# Reshaping a minibinder against a PolB-like exonuclease domain protein

Our target was a protein from Victivallis lenta, predicted to contain a PolB-like 3'-5' exonuclease domain.

Target sequence: MFYVFDIETMPDSSKISLLPEPEVKLGNLKDETKIAEKKAEARAEQIAKMALNPLYGRIICAVFSAPGVNGELESYRLTAGDDDEEEAALIAGCFDVLRQDGARLVTWNGMCFDVPFLFKRAAILGVPLHDVPVLPFWCKRYSTGPHIDLMQVWSNWNSQQYAKLDDVAGVCADDHKIKIDFRDFPELVKTEDGRNRIADYCEQDVRLTYRNFQKFNGVLF

Starting binder, 64 residues: MKFEDFIRILAKESGLSEEEVKEIFRQHSNIDFDEIEKAGTLSKYLYLRLKFIFEFLLKRLKNQ

Predicted complex (target, then binder):
Amino acid sequence: MFYVFDIETMPDSSKISLLPEPEVKLGNLKDETKIAEKKAEARAEQIAKMALNPLYGRIICAVFSAPGVNGELESYRLTAGDDDEEEAALIAGCFDVLRQDGARLVTWNGMCFDVPFLFKRAAILGVPLHDVPVLPFWCKRYSTGPHIDLMQVWSNWNSQQYAKLDDVAGVCADDHKIKIDFRDFPELVKTEDGRNRIADYCEQDVRLTYRNFQKFNGVLF
Amino acid sequence: MKFEDFIRILAKESGLSEEEVKEIFRQHSNIDFDEIEKAGTLSKYLYLRLKFIFEFLLKRLKNQ
Repeated sequence: MFYVFDIETMPDSSKISLLPEPEVKLGNLKDETKIAEKKAEARAEQIAKMALNPLYGRIICAVFSAPGVNGELESYRLTAGDDDEEEAALIAGCFDVLRQDGARLVTWNGMCFDVPFLFKRAAILGVPLHDVPVLPFWCKRYSTGPHIDLMQVWSNWNSQQYAKLDDVAGVCADDHKIKIDFRDFPELVKTEDGRNRIADYCEQDVRLTYRNFQKFNGVLF
Repeated sequence: MKFEDFIRILAKESGLSEEEVKEIFRQHSNIDFDEIEKAGTLSKYLYLRLKFIFEFLLKRLKNQ
């Protein structure tokens, strides 16, 4: 059974103190107010980039979706806040899905981001795999075996040909993503409503991924 | 959290009896549910772990 899969991440606030001072190019700028603004912008960008690196970011949402008996996608949604125990429980829940017999993944860029991020966070937090195969099983380059990464399929595994999910979905499925400001995630995870908004966004990416899957299936893989 | 309070909350949210909730865990999860019940209280991790397991099992059972 295949699962369309996506995650959302955010900065691990406990790791901010490990960041070096951001580099800022000031040139001949002398205005103290503008200098302070440039430093603040550089720091904000540095913090935002933490979400892309499993050493400094954490998983706050995961969505797995499969067609139900009526052919409509049914989603399993996991959320967590800025907390190691919550993230560990989320990761263990992801492994419950991957542990299912014959489990396969469908993603957009999941071989390069989502799946390595999940397994690296599991290693960092000490979440056991049990019967789940180790990371290389899920991320075989040039393969669509247990994992169909549609971005790799689209690009023919050529990084010069990578495309954005939203661009391909716009052409192939006449559909587009709703916008969300990822810098709002640290505040959103503090409430159930905020976590549901993040999960709604993540689930929309899963639906776009599934529509691209339907277009590619039997033509590109 | 106390184990019995956790079971009561899941039963209320799902519309199942408390015994039905316990039976789902016993039959369908790969965790030692009897040991958890014997302990009587849940850590934050274990509470979330069991909550996620229950949600996953319910969706699977509804789709059968």

The site lay where a target helix met neighboring strands. Acidic D83, E85 and E86 sat at one end, nonpolar L78, A89 and L90 filled the middle, and Y76, D96, V97 and Q100 lay beyond. The binder covered this surface with its fourth helix.

Computation, rather than measurement, supplied every structure and every verdict on whether a change strengthened, weakened or maintained binding. Each step began from the best design so far, which we'll call the working design.

## Y45Q/L48I/F56I

With Y45Q/L48I/F56I, predicted affinity was far lower. The binder's Y45 had rested against target E85, A88 and A89, its L48 against E86 and A89, and its F56 against Y76, D96, V97 and Q100. Removing aromatic rings plausibly cost buried surface, but the variant could not be placed reliably, and no single change could be blamed.

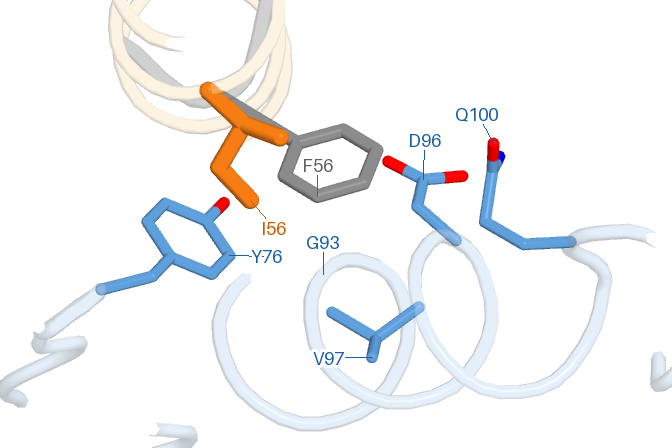
F56I, overlaid on the earlier pose, with the old side chain gray, the new one orange, and target Y76, D96, V97 and Q100 blue. The close-ups each come from a single predicted structure, whose polar contacts are dashed; the text counts only contacts that most of the models share.

## K44Y/Y45G/R49K

The changes K44Y/Y45G/R49K sent computed binding sharply down. Binder K44 had formed salt bridges with target D83 and E86, as had binder R49 with target D96. No dependable pose emerged, so we can only infer the cause: tyrosine removed a positive charge, lysine shortened another's reach, and glycine stripped away a ring while possibly loosening the helix.

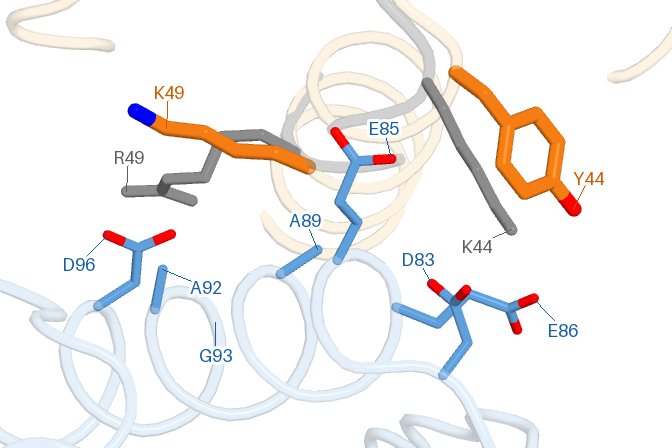
R49K and K44Y, overlaid on the earlier pose, with target D83, E85, E86 and D96.

## R49K/F52L

R49K/F52L was computed to be strongly unfavorable. Binder F52 had occupied the center of the site, touching target L78, A89 and L90 and making a backbone hydrogen bond to Y76. Shrinking it while altering the partner of target D96 may have weakened neighboring holds together, although the new arrangement was too uncertain to read.

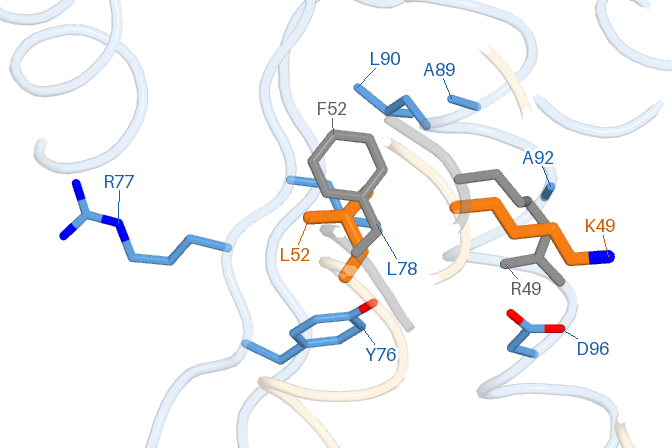
F52L and R49K with target Y76, L78, A89, L90 and D96.

## L48K/R60T

Predicted affinity was much lower after L48K/R60T. Lysine put a charge where binder L48 had met target E86 and A89, and threonine replaced an arginine that had hydrogen-bonded to target Q100. A charge beside nonpolar A89 may have been costly, but there was no trustworthy pose to check.

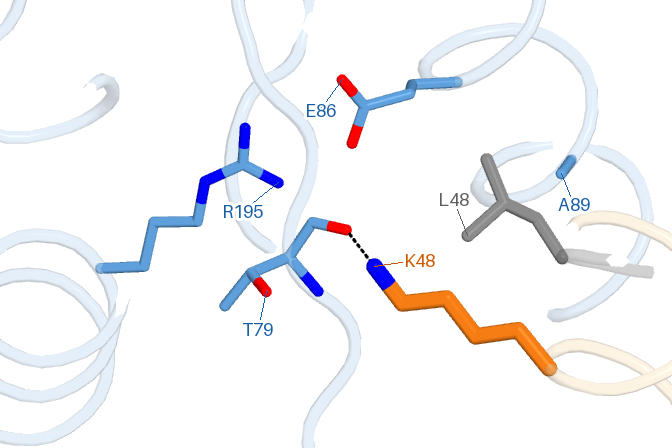
L48K with target T79, E86, A89 and R195.

## K44F/E55V/F56M

On making K44F/E55V/F56M, computed binding went down steeply. Binder E55 had only grazed target Y76 and R77, so the likelier losses were the lysine facing the acidic patch and the ring beside target V97. The binder's new position was unresolved, and the starting sequence remained the working design.

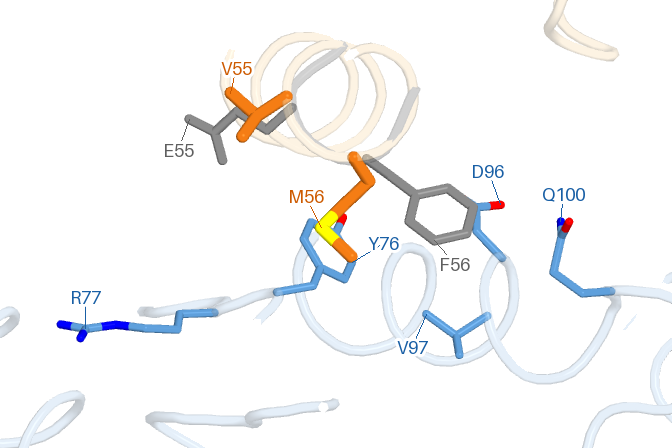
F56M and E55V, overlaid on the earlier pose, with target Y76, R77, D96, V97 and Q100.

## K44R/R60I

With K44R/R60I, predicted affinity was higher. Binder R44 kept the salt bridges to target D83 and E86 and added E85, as suits arginine's broad charged group. Binder I60 gave up the hydrogen bond to target Q100 and only brushed it, while binder Y45 lost touch with target E85. The richer charge pairing may have helped, though neither change was tested alone. Both entered the working design.

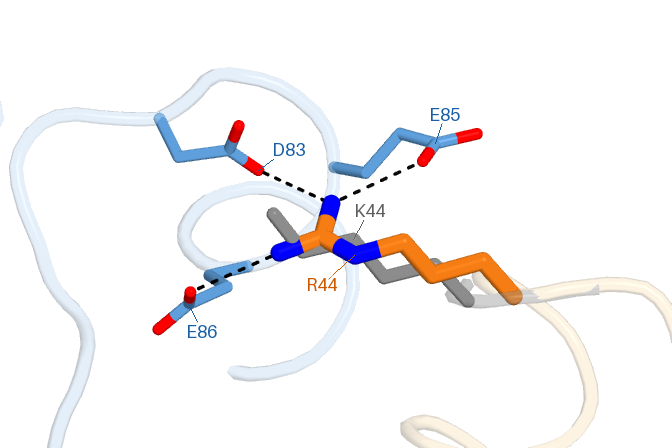
K44R with target D83, E85 and E86.

## F52L/K59Q

F52L/K59Q left computed binding about level. Binder L52 retained the backbone hydrogen bond to target Y76 and contact with L78 and A89, but no longer reached L90. Binder Q59 preserved lysine's hydrogen bond to the target S75 backbone and leaned on Y76, and binder N63 gained a hydrogen bond to target E74. Gains may have offset losses, so leucine was tolerated in this company. Neither change was kept.

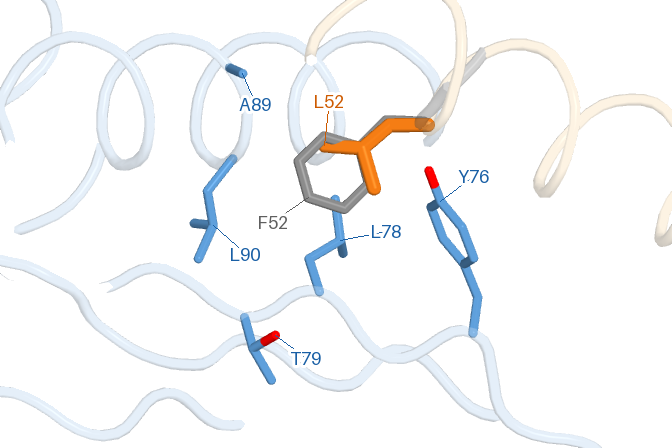
F52L with target Y76, L78, A89 and L90.

## Y45H/I53T/I60T

The next step, Y45H/I53T/I60T, was computed to be highly unfavorable. Binder Y45 had covered target A88 and A89, whereas binder I53 and I60 had merely skimmed target D96 and Q100, respectively. A smaller, more polar ring might cover alanines poorly, and the threonines might weaken the helix, but no credible pose was available to distinguish these ideas.

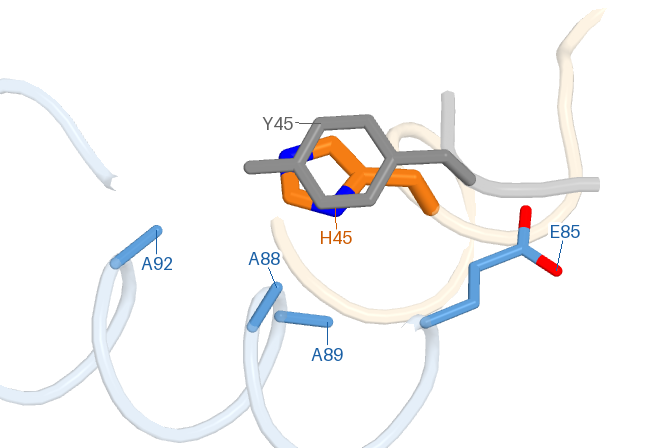
Y45H with target E85, A88, A89 and A92.

## R44K/E55Q/K59F

Computed binding went up with R44K/E55Q/K59F. Binder F59 traded lysine's hydrogen bond to the target S75 backbone for broad contact with Y3, S65, E74, S75 and Y76. Binder Q55 settled against target Y76, and binder L48 regained contact with target A89. Restoring K44 gave up the salt bridge to target E85 but retained D83 and E86.

A flat ring spreading over the strands offered an appealing explanation, though this step did not isolate it. All three changes were carried forward.

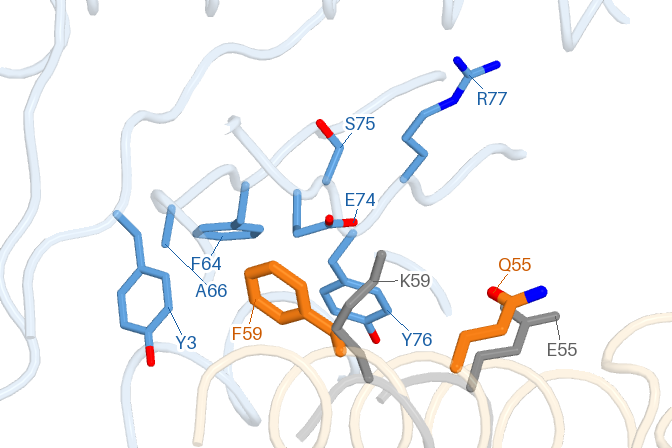
K59F and E55Q with target Y3, E74, S75, Y76 and R77.

## Q27E/R49Y/I53S

Predicted affinity hardly moved after Q27E/R49Y/I53S. Binder Y49 stayed against target A92, exchanged the D96 salt bridge for a hydrogen bond, and removed a positive charge near target R99, perhaps an even trade. Binder S53 lightly touched target Y76 and D96, while position 27, in the second helix, had no lasting contact before or after.

Elsewhere, binder K62 gained a salt bridge to target E74, binder K44 lost its bridge to target E86, and binder L48 slipped off target A89. The working design stood.

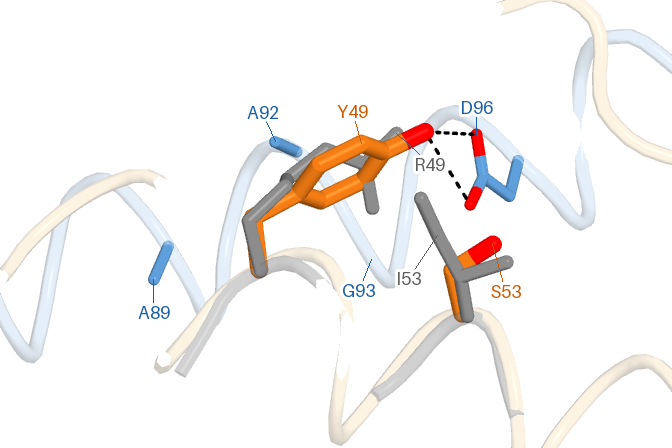
R49Y and I53S with target A89, A92, G93 and D96.

## N30K/F33V/R49Y

N30K/F33V/R49Y gave lower predicted affinity. Binder Y49 met target A92 and D96 just as in the previous step. Binder positions 30, in a loop, and 33, in the third helix, made no persistent target contact in either form. The contacts did not explain the drop, though losing the bulky F33 might have disturbed the binder's own fold.

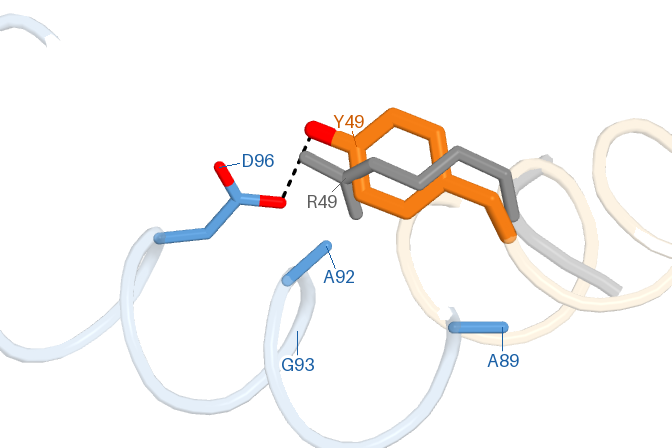
R49Y with target A89, A92, G93 and D96.

## R49Y/I53S

With just R49Y/I53S, computed binding was essentially unchanged. Binder Y49 again hydrogen-bonded to target D96 in place of the salt bridge, and binder S53 stayed marginal. The similar result with and without Q27E suggested that it had mattered little. The pair was not adopted.

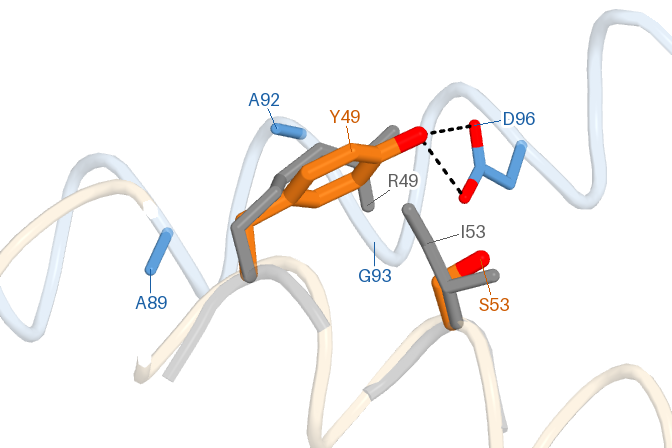
R49Y and I53S alongside target A92 and D96.

## R49A/F56I/F59S

Computed binding went far down with R49A/F56I/F59S, and the binder took a different pose. Its A49 now touched target Y76 instead of A92 and D96, and its I56 moved to target M1, Y3 and A66. Binder S59 hydrogen-bonded to the backbone of target P67 and G68. The smaller side chains probably could not hold the helix in its former place.

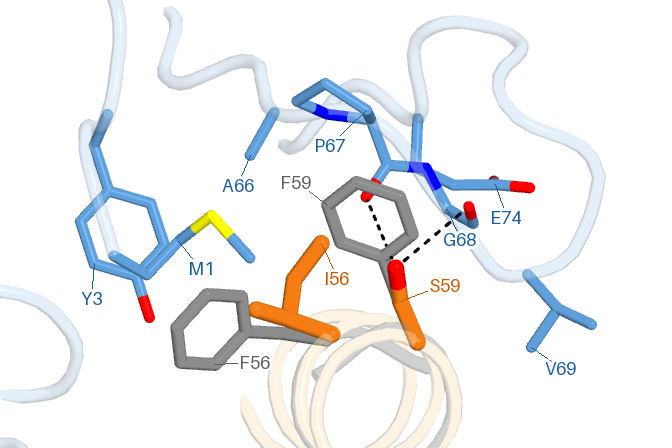
F59S and F56I, with the old binder overlaid on the new pose, beside target M1, Y3, A66, P67 and G68.

## K38A/I53S

K38A/I53S was computed to be unfavorable. Binder position 38, in the third helix, had no sustained target contact, and S53 grazed target D96 much as isoleucine had. The interface offered no clear explanation. Since I53S had been tolerated alongside R49Y, either K38A was costly or serine depended on its company.

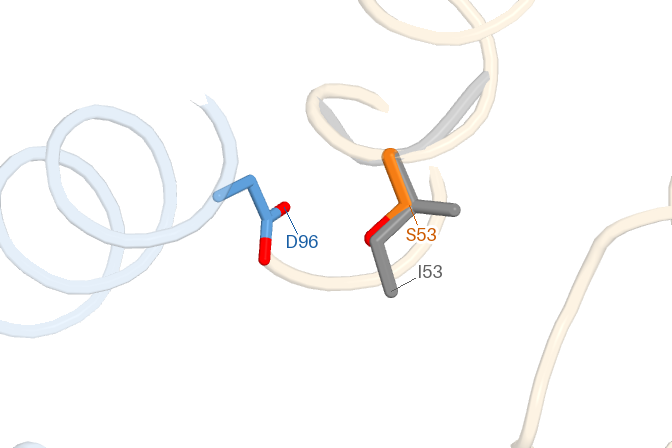
I53S with target D96.

## Y45L/L48R/F59L

After Y45L/L48R/F59L, predicted affinity was far lower. The pose shifted, with binder L45 against target E85, E86 and A89, and binder R48 near the like-charged target R195. Binder L59 reached only target M1 and Y76. The binder's K44 salt bridges and F52 backbone hydrogen bond disappeared. Repulsion and reduced strand coverage probably outweighed new contacts, such as binder F52 with target R77.

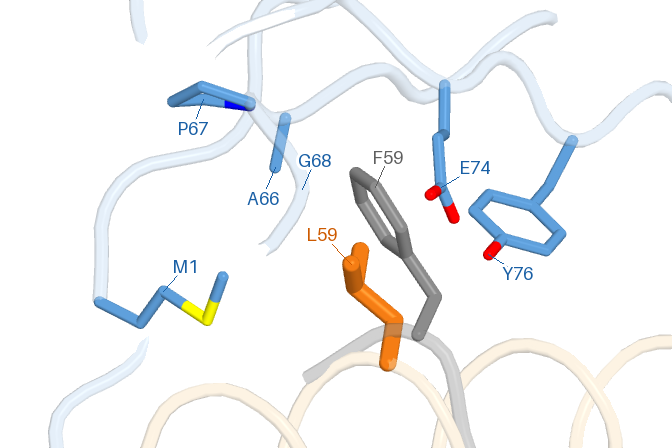
F59L, with the old binder overlaid on the new pose, beside target M1, E74 and Y76.

## E55Q/K59F/R60I and what this target wanted

The best design carried E55Q/K59F/R60I, with position 44 back at lysine. Its predicted affinity was far higher than at the start, and its interface was modelled with confidence.

Final sequence: MKFEDFIRILAKESGLSEEEVKEIFRQHSNIDFDEIEKAGTLSKYLYLRLKFIFQFLLFILKNQ

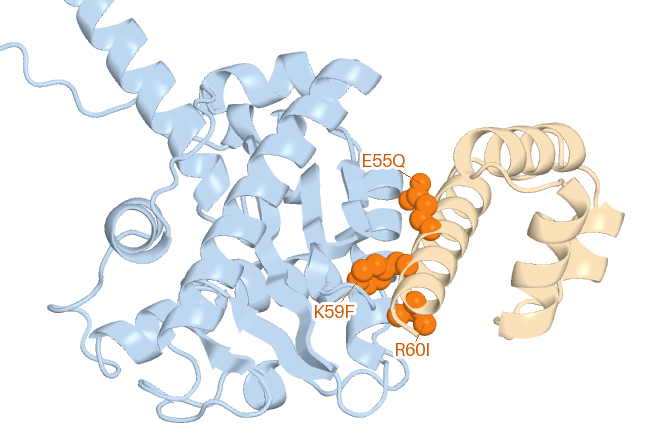
The final complex, with the target pale blue, the binder pale orange, and side chains that differ from the start as orange spheres.

So what did the predictions favor along the binder's fourth helix? They favored lysine or arginine at 44, facing target D83 and E86, then tyrosine at 45 and leucine at 48 around target A89. Phenylalanine suited 52, over target L78 and L90, although leucine passed in one combination. It also suited 56, between target Y76 and V97, and 59, across the target strands, with neutral Q55 nearby. Binder position 49 accepted arginine or, alongside I53S, tyrosine, both able to engage target D96. Arginine at 60 was dispensable.

Because changes came in groups, the warnings remained inferences. The predictions disfavored combinations that put a positive charge at binder position 48, removed it from 44, or replaced the rings at 45, 56 and 59 with smaller side chains.